The target was a galectin, a member of a family of sugar-binding proteins, from the marsupial family Dasyuridae.

Target sequence: MTQEIFIENMKLPPGSCIKVLGDILPNAKLFRINLGKDELNIGLHFNPRFKPHYPDNVIVCNNSKQGRWCQEIREKNPQFVPGQTISVSFIFDGKQFLVNMPNNNQMTFPNRLNLEEIDFLGIYGDFNVKKVDFE

The site comprised the strands at the two ends of the target chain, together with neighbouring loop residues. The binder, a miniprotein of 74 residues, began with its first strand paired against the target's C-terminal strand and its sixth against the N-terminal one.

Starting binder: PKLEIEISYGKDLKLEIDLDLDKAKDADLKIEVEDDKNKIDIEIKIKKDDGKVEIKIKVKNDKGNEIDFKIKVN

Modelled complex:
Amino acid sequence: MTQEIFIENMKLPPGSCIKVLGDILPNAKLFRINLGKDELNIGLHFNPRFKPHYPDNVIVCNNSKQGRWCQEIREKNPQFVPGQTISVSFIFDGKQFLVNMPNNNQMTFPNRLNLEEIDFLGIYGDFNVKKVDFE
Amino acid sequence: PKLEIEISYGKDLKLEIDLDLDKAKDADLKIEVEDDKNKIDIEIKIKKDDGKVEIKIKVKNDKGNEIDFKIKVN
């Protein structure tokens, strides 16, 4: 069983925090959390990928503009494990996205699209959402 | 199988979805909640097709703000 979640017209200003709680499926290949203006204009594409489906456990981050992917940034993924329940939070400050991961691990991704607010959240892949909290 | 999801907007809005996917059926519901100062319109549509369930929820206030939720389950 797979689920996809889309939330639109959120109008979240700078300073907003989005917290996502969910289960990574036992044989997960990848999951995606997308934040932006809409499905074609993504400010942060947050894409953890897992062995053995990929050579390494990695977090791939990017943005898209008018449906086209831009330059990837790759981070090592020591914190997300298939079969675990995890919490991840996203703070948008207008200049960048700050991602808080388990065990006080953090990463950032620049606001390349110069978004003034976050209107769209999409969650896809091998991840079952339990809770989404907007603070 | 069950779909259990909570969506929270601070202390203003909490949506709890608790659905038995085997028992899910098509639905089209409109709910109006009004107090002395606020009016909230909620539209809920559930569609089941070929074992797939799609849930659409629209929450609109009287100030023209609308939040749209879409959940798809295979």

All structures were models, and whether a mutation strengthened, weakened or preserved binding was decided by computation rather than measurement. Each mutant was compared with its parent, the best design up to that point.

## Y9->V and G10->F

The sequence containing Y9->V and G10->F was predicted to bind about as tightly as the parent. At the end of the binder's first strand, Y9 had rested against target F134, and G10 had hydrogen-bonded to its backbone. The mutant adopted another pose, in which neither replacement made lasting contact. The contacts did not explain the tie, and the parent was kept.

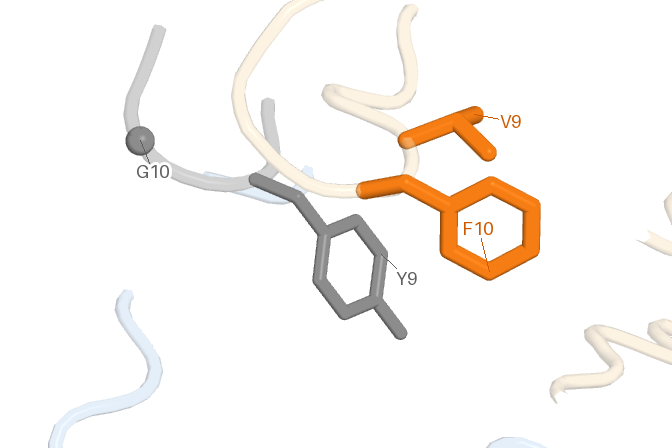
Y9->V and G10->F, with the old binder laid onto the new pose; close-ups show old side chains in gray, new ones in orange and target residues in blue, though none is near enough here. These views use one predicted model apiece and draw its polar contacts as dashes; the text counts only contacts that most of the models share.

## I5->L and D68->R

Modelling placed I5->L with D68->R above the parent. Binder L5, in the first strand, kept the hydrophobic contacts with target I5 and V129. In the sixth strand, D68 had held a negative charge near target E8. R68 gave up a hydrogen bond to target N9 but kept the backbone pairing, lay against E8 and formed a salt bridge with it. Relief of repulsion was a plausible cause, although neither mutation was tested alone. Both were carried forward.

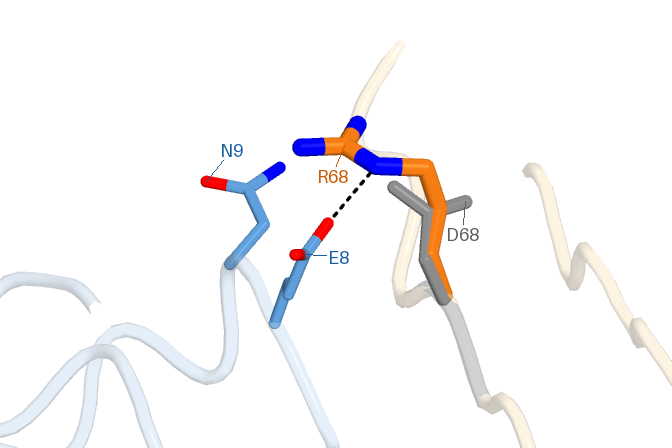
D68->R beside target E8 and N9.

## E4->M

Given E4->M, binding was expected to be essentially unaltered. In the binder's first strand, glutamate and methionine alike only grazed target V129 and K130, so a hydrophobic side chain apparently had little to bury itself against. The mutation was not kept.

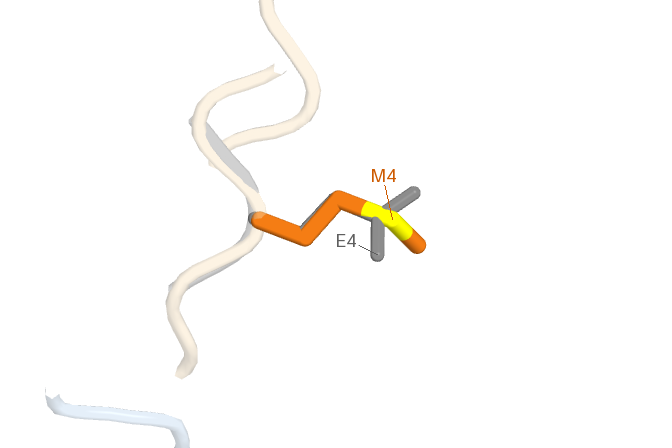
E4->M, with no target residue near enough to draw.

## E4->L and R68->P

Predicted affinity with E4->L and R68->P was severely compromised. The pose changed, and neither new residue held on to the target. Proline lacks an amide hydrogen and fits poorly in a paired strand, making it the likelier cause, since R68 had bonded to target E8 through both backbone and side chain.

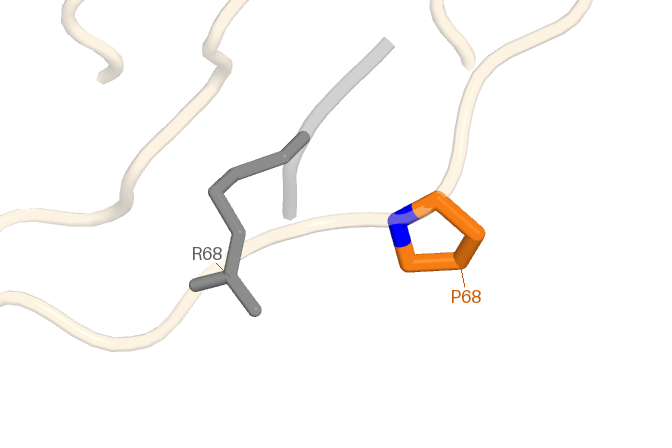
R68->P, with the old binder laid onto the new pose and no target residue near enough to draw.

## K72->R

The sequence containing K72->R bound with about the same tightness in the model. This sixth-strand residue still paired with the backbone of target E4 and leaned on target F6. Arginine added a salt bridge to that glutamate, but exposed ion pairs compete with water and often contribute little. The parent was retained.

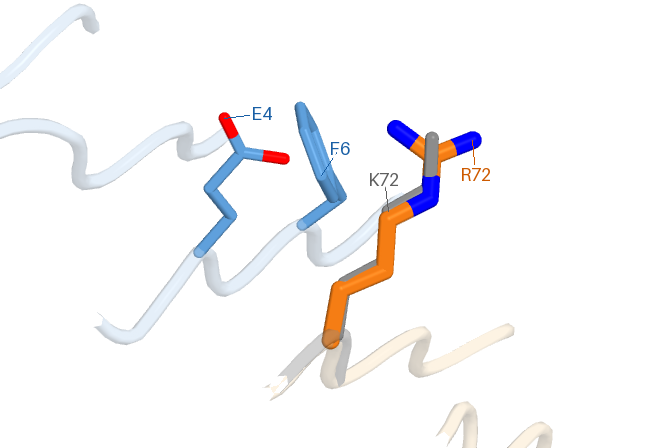
K72->R beside target E4 and F6.

## S8->Y and E66->K

Computation put S8->Y with E66->K below the parent. Binder Y8 preserved the backbone bonds to target V132 and F134 and spread across K131 as well as D133, while binder E6 lost its packing and salt bridge with K131. K66, in the sixth strand, kept the backbone bond to target N9. The ring may have displaced E6, though the charge reversal could also have contributed.

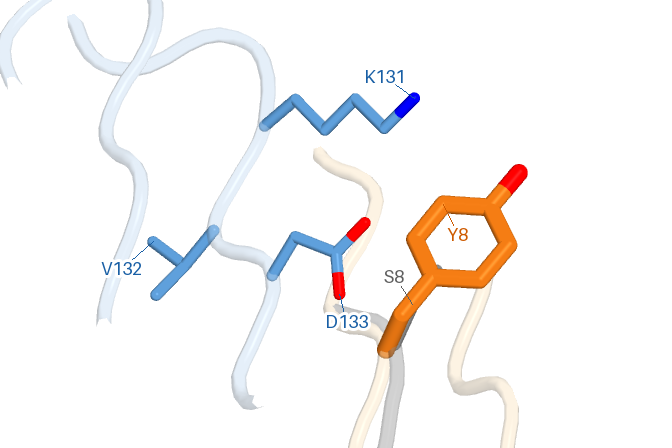
S8->Y beside target K131, V132 and D133.

## I7->L and K70->V

Given I7->L and K70->V, the model expected unaltered binding. Binder I7 had touched target I7 and F134, whereas L7 settled against V132 and binder F69 picked up F134. V70 kept both the backbone pairing and the packing with target F6. Hydrophobic contacts seemed merely to have been redistributed, and the parent stayed.

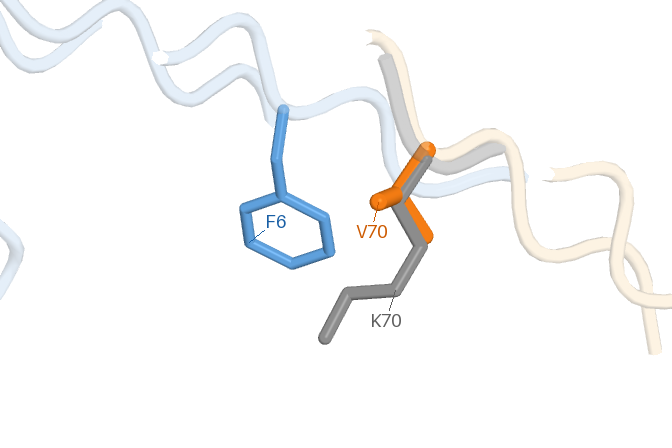
K70->V beside target F6.

## S8->I and K70->R

The affinity predicted for S8->I with K70->R was unchanged. Binder I8 reached target K131, and binder E6 again lost its salt bridge there, so that loss need not by itself bring a penalty. R70 formed salt bridges with target E8 and E39. Gains and losses may have cancelled, and neither mutation was kept.

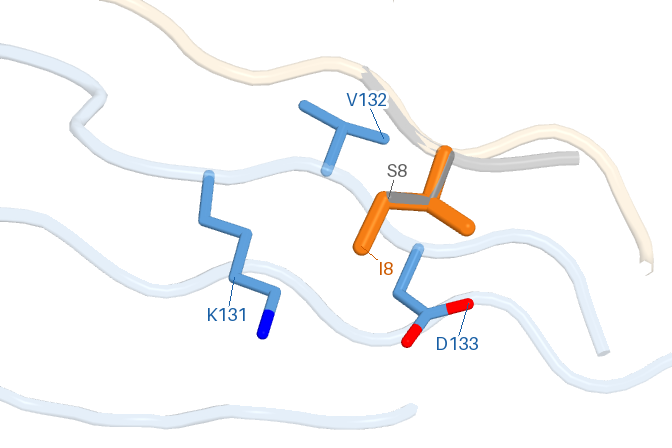
S8->I beside target K131, V132 and D133.

## Y9->K

The sequence containing Y9->K was predicted to bind more tightly. Lysine, whose stem is hydrocarbon, still lay against target F134. Around it, binder S8 and the G10 backbone gained hydrogen bonds to target D133, and binder N65 gained one to target K11, while binder I7 left target I7 and F134 for V132. The flexible side chain may have let the strand end settle better than the ring had. This mutant became the parent.

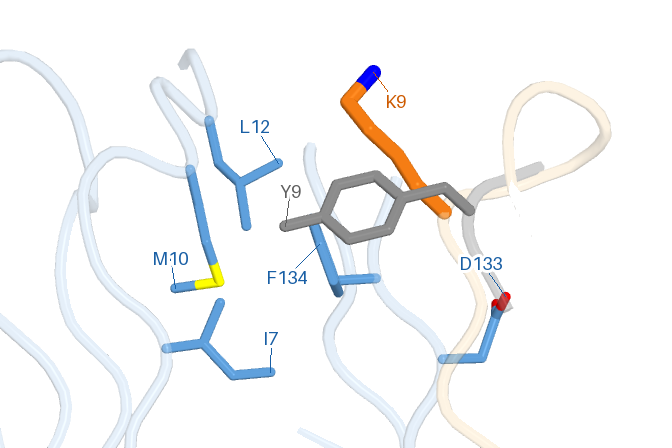
Y9->K beside target I7, M10, L12, D133 and F134.

## E4->D

Modelling left E4->D level with the parent. The shorter acid, like the binder's original glutamate, only brushed target V129 and K130, consistent with a peripheral position. It was not adopted.

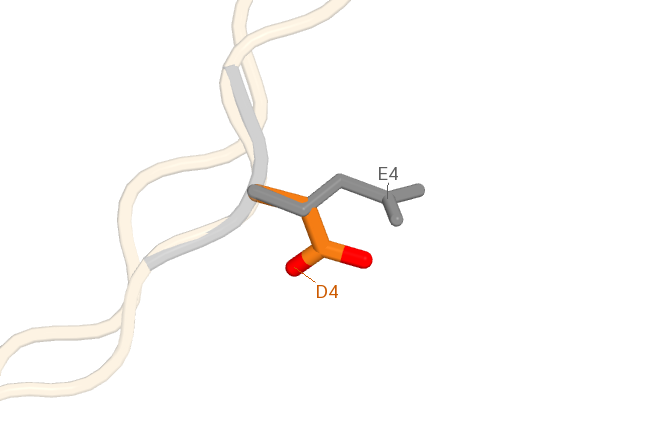
E4->D, with no target residue near enough to draw.

## K9->Y and N74->Q

Given K9->Y and N74->Q, binding was expected to diminish. The binder's terminal Q74 kept the backbone bond to target T2. Tyrosine again touched target F134, but the hydrogen bonds to target D133 and K11 that had arrived with lysine disappeared. This mirror of the earlier result pointed to position 9, although Q74 was not tested alone.

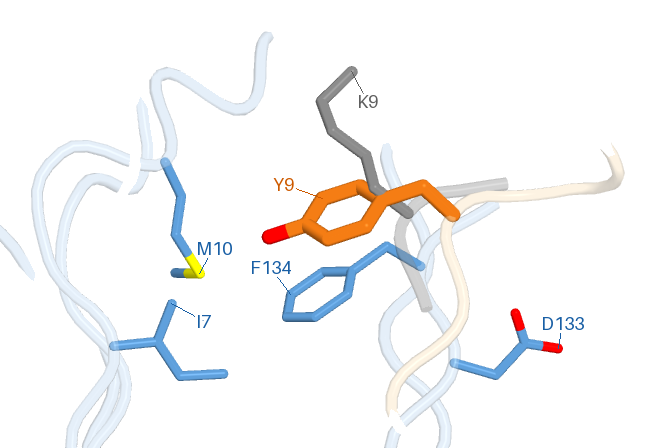
K9->Y beside target I7, M10, D133 and F134.

## S8->Q

Computed affinity with S8->Q was about the same. Glutamine maintained the backbone pairing with target V132 and F134 and packed against D133 instead of hydrogen-bonding to it. Binder G10 also lost its bond to D133, so these two bonds appeared dispensable. Serine was retained.

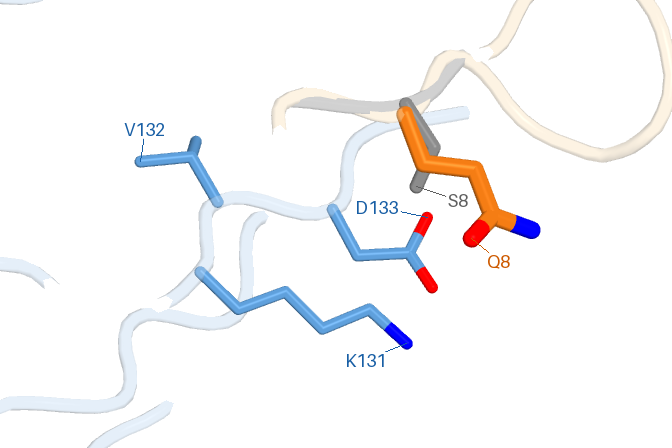
S8->Q beside target K131, V132 and D133.

## I7->Y and K72->Q

The sequence containing I7->Y and K72->Q was predicted to bind far more loosely. Binder I7 had packed against target V132, and K72 against target F6, but the mutant had no reliable placement from which to read new contacts. A bulky, polar-tipped ring among hydrophobic neighbours was a plausible cause, though the two mutations could not be separated.

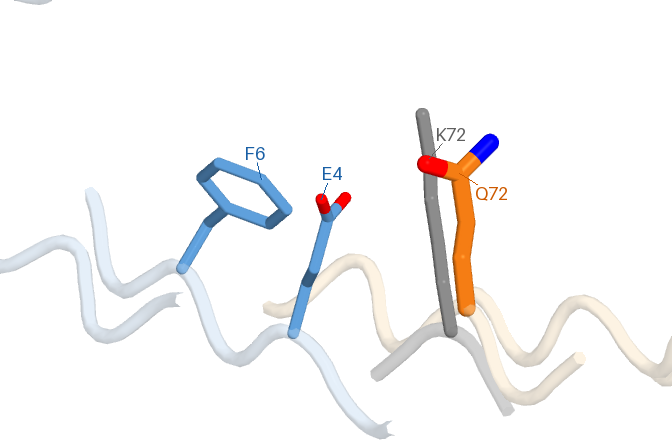
K72->Q beside target E4 and F6, with the mutant laid onto the earlier design's pose.

## R68->K and K72->N

Computation placed R68->K with K72->N alongside the parent. Binder K68 kept only the backbone pairing with target E8. N72 stayed paired with target E4 and exchanged packing on F6 for a hydrogen bond to that glutamate. The salt bridge at 68 thus seemed inessential, and avoiding a like charge may have mattered more. The parent remained.

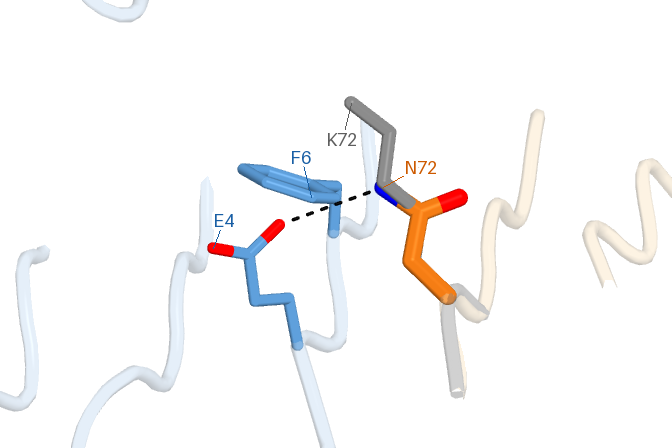
K72->N beside target E4 and F6.

## E4->Q and S8->V

Given E4->Q and S8->V, the model expected no real change in binding. Binder Q4 stayed peripheral, while V8 kept the backbone pairing and packed against target D133. The hydrogen bonds to D133 and the salt bridge from binder E6 to target K131 were lost, apparently at little cost. Neither mutation was adopted.

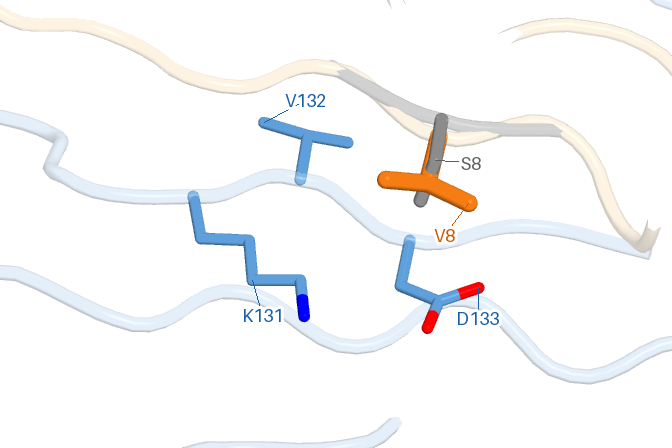
S8->V beside target K131, V132 and D133.

## E4->Q and L21->P

Predicted affinity with E4->Q and L21->P was unaltered. Binder Q4 again skimmed target V129 and K130, and P21, like the leucine before it, scarcely reached target M1. Proline was presumably tolerated because it sat in a loop, away from the paired strands. The parent was kept.

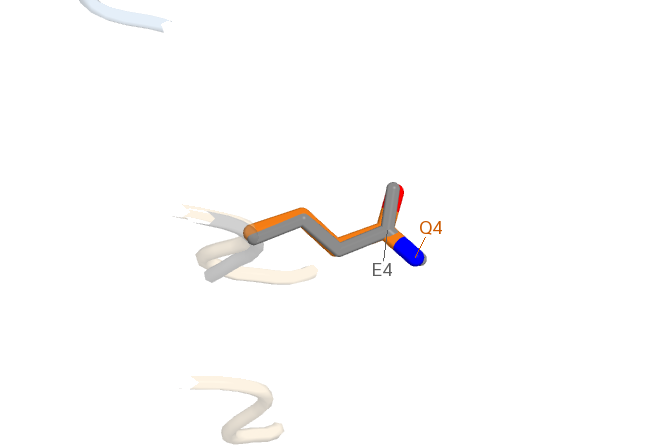
E4->Q, with no target residue near enough to draw.

## I7->R

The sequence containing I7->R bound far more loosely in the model. Binder R7 left target V132 to touch F134 and hydrogen-bond to the M10 backbone. Binder E4 replaced E6 as the backbone partner of target K130, and binder L3 took over the hydrophobic contacts of L5. The strand had apparently slipped by two residues, perhaps because a charge could not be buried where isoleucine had been.

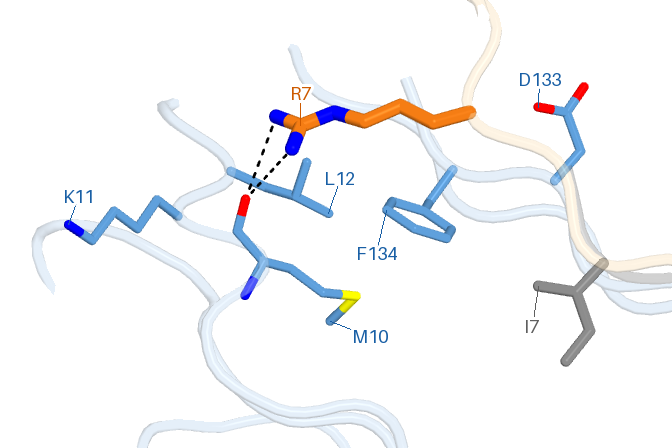
I7->R near target M10, K11, L12, D133 and F134, with the old binder laid onto the new pose.

## G10->Y

Modelling put G10->Y below the parent. In the loop after the binder's first strand, tyrosine packed against target M10, L12 and F134, but glycine's backbone bonds to D133 and F134 were lost. Binder I67 and F69 also came away from F134. The new packing seemed a poor exchange for the close fit glycine had allowed.

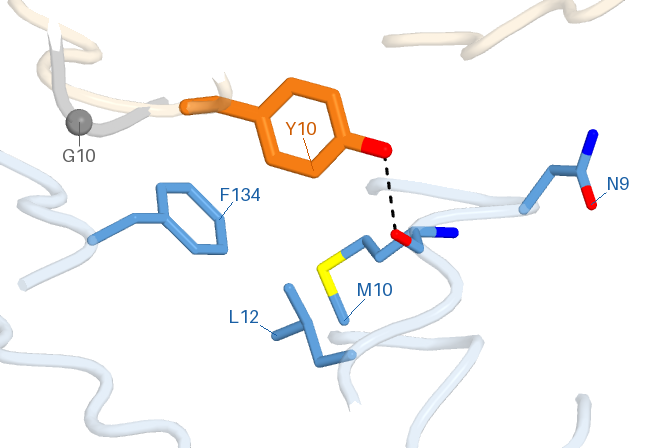
G10->Y near target N9, M10, L12 and F134, with the old binder laid onto the new pose.

## L3->M and I7->T

Given L3->M and I7->T, binding was expected to be greatly diminished. Binder L3 had only grazed target Q3, whereas M3 packed on target I5, which binder L5 abandoned. T7 moved from target V132 to F134, and binder E4 paired with target K130 and V132. The resemblance to the slip with I7->R suggested that polarity at position 7 was responsible, although M3 may have contributed.

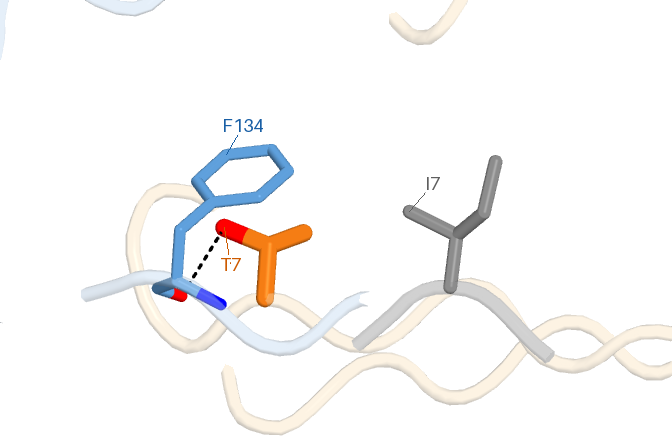
I7->T near target F134, with the old binder laid onto the new pose.

## What the target wanted

The best design carried I5->L, D68->R and Y9->K. It had a confidently modelled interface and was predicted to bind far better than the starting binder.

Final binder: PKLELEISKGKDLKLEIDLDLDKAKDADLKIEVEDDKNKIDIEIKIKKDDGKVEIKIKVKNDKGNEIRFKIKVN

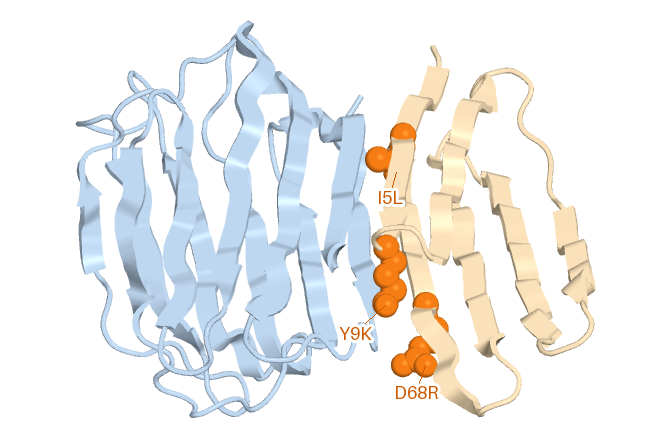
The final complex, with the target in pale blue, the binder in pale orange and side chains that differ from the start as orange spheres.

The predictions favored two binder strands held in register by backbone hydrogen bonds: positions 6, 8 and 10 along target K130 to F134, and 68, 70, 72 and 74 along target E8 to T2. Hydrophobic binder residues L5, I7, I67, F69, I71 and V73 covered target M1, I5, I7, V129, V132 and F134. Position 7 appeared the most demanding, suiting isoleucine or leucine.

The models also preferred lysine to tyrosine at binder position 9, glycine at 10, and a basic residue at 68, opposite target E8. Binder positions 4, 8, 70 and 72 accepted several side chains, and extra salt bridges from 70 or 72 brought no evident gain. The changes to avoid were a polar, charged or bulky residue at 7, proline within a paired strand, and tyrosine at 10 or possibly 8.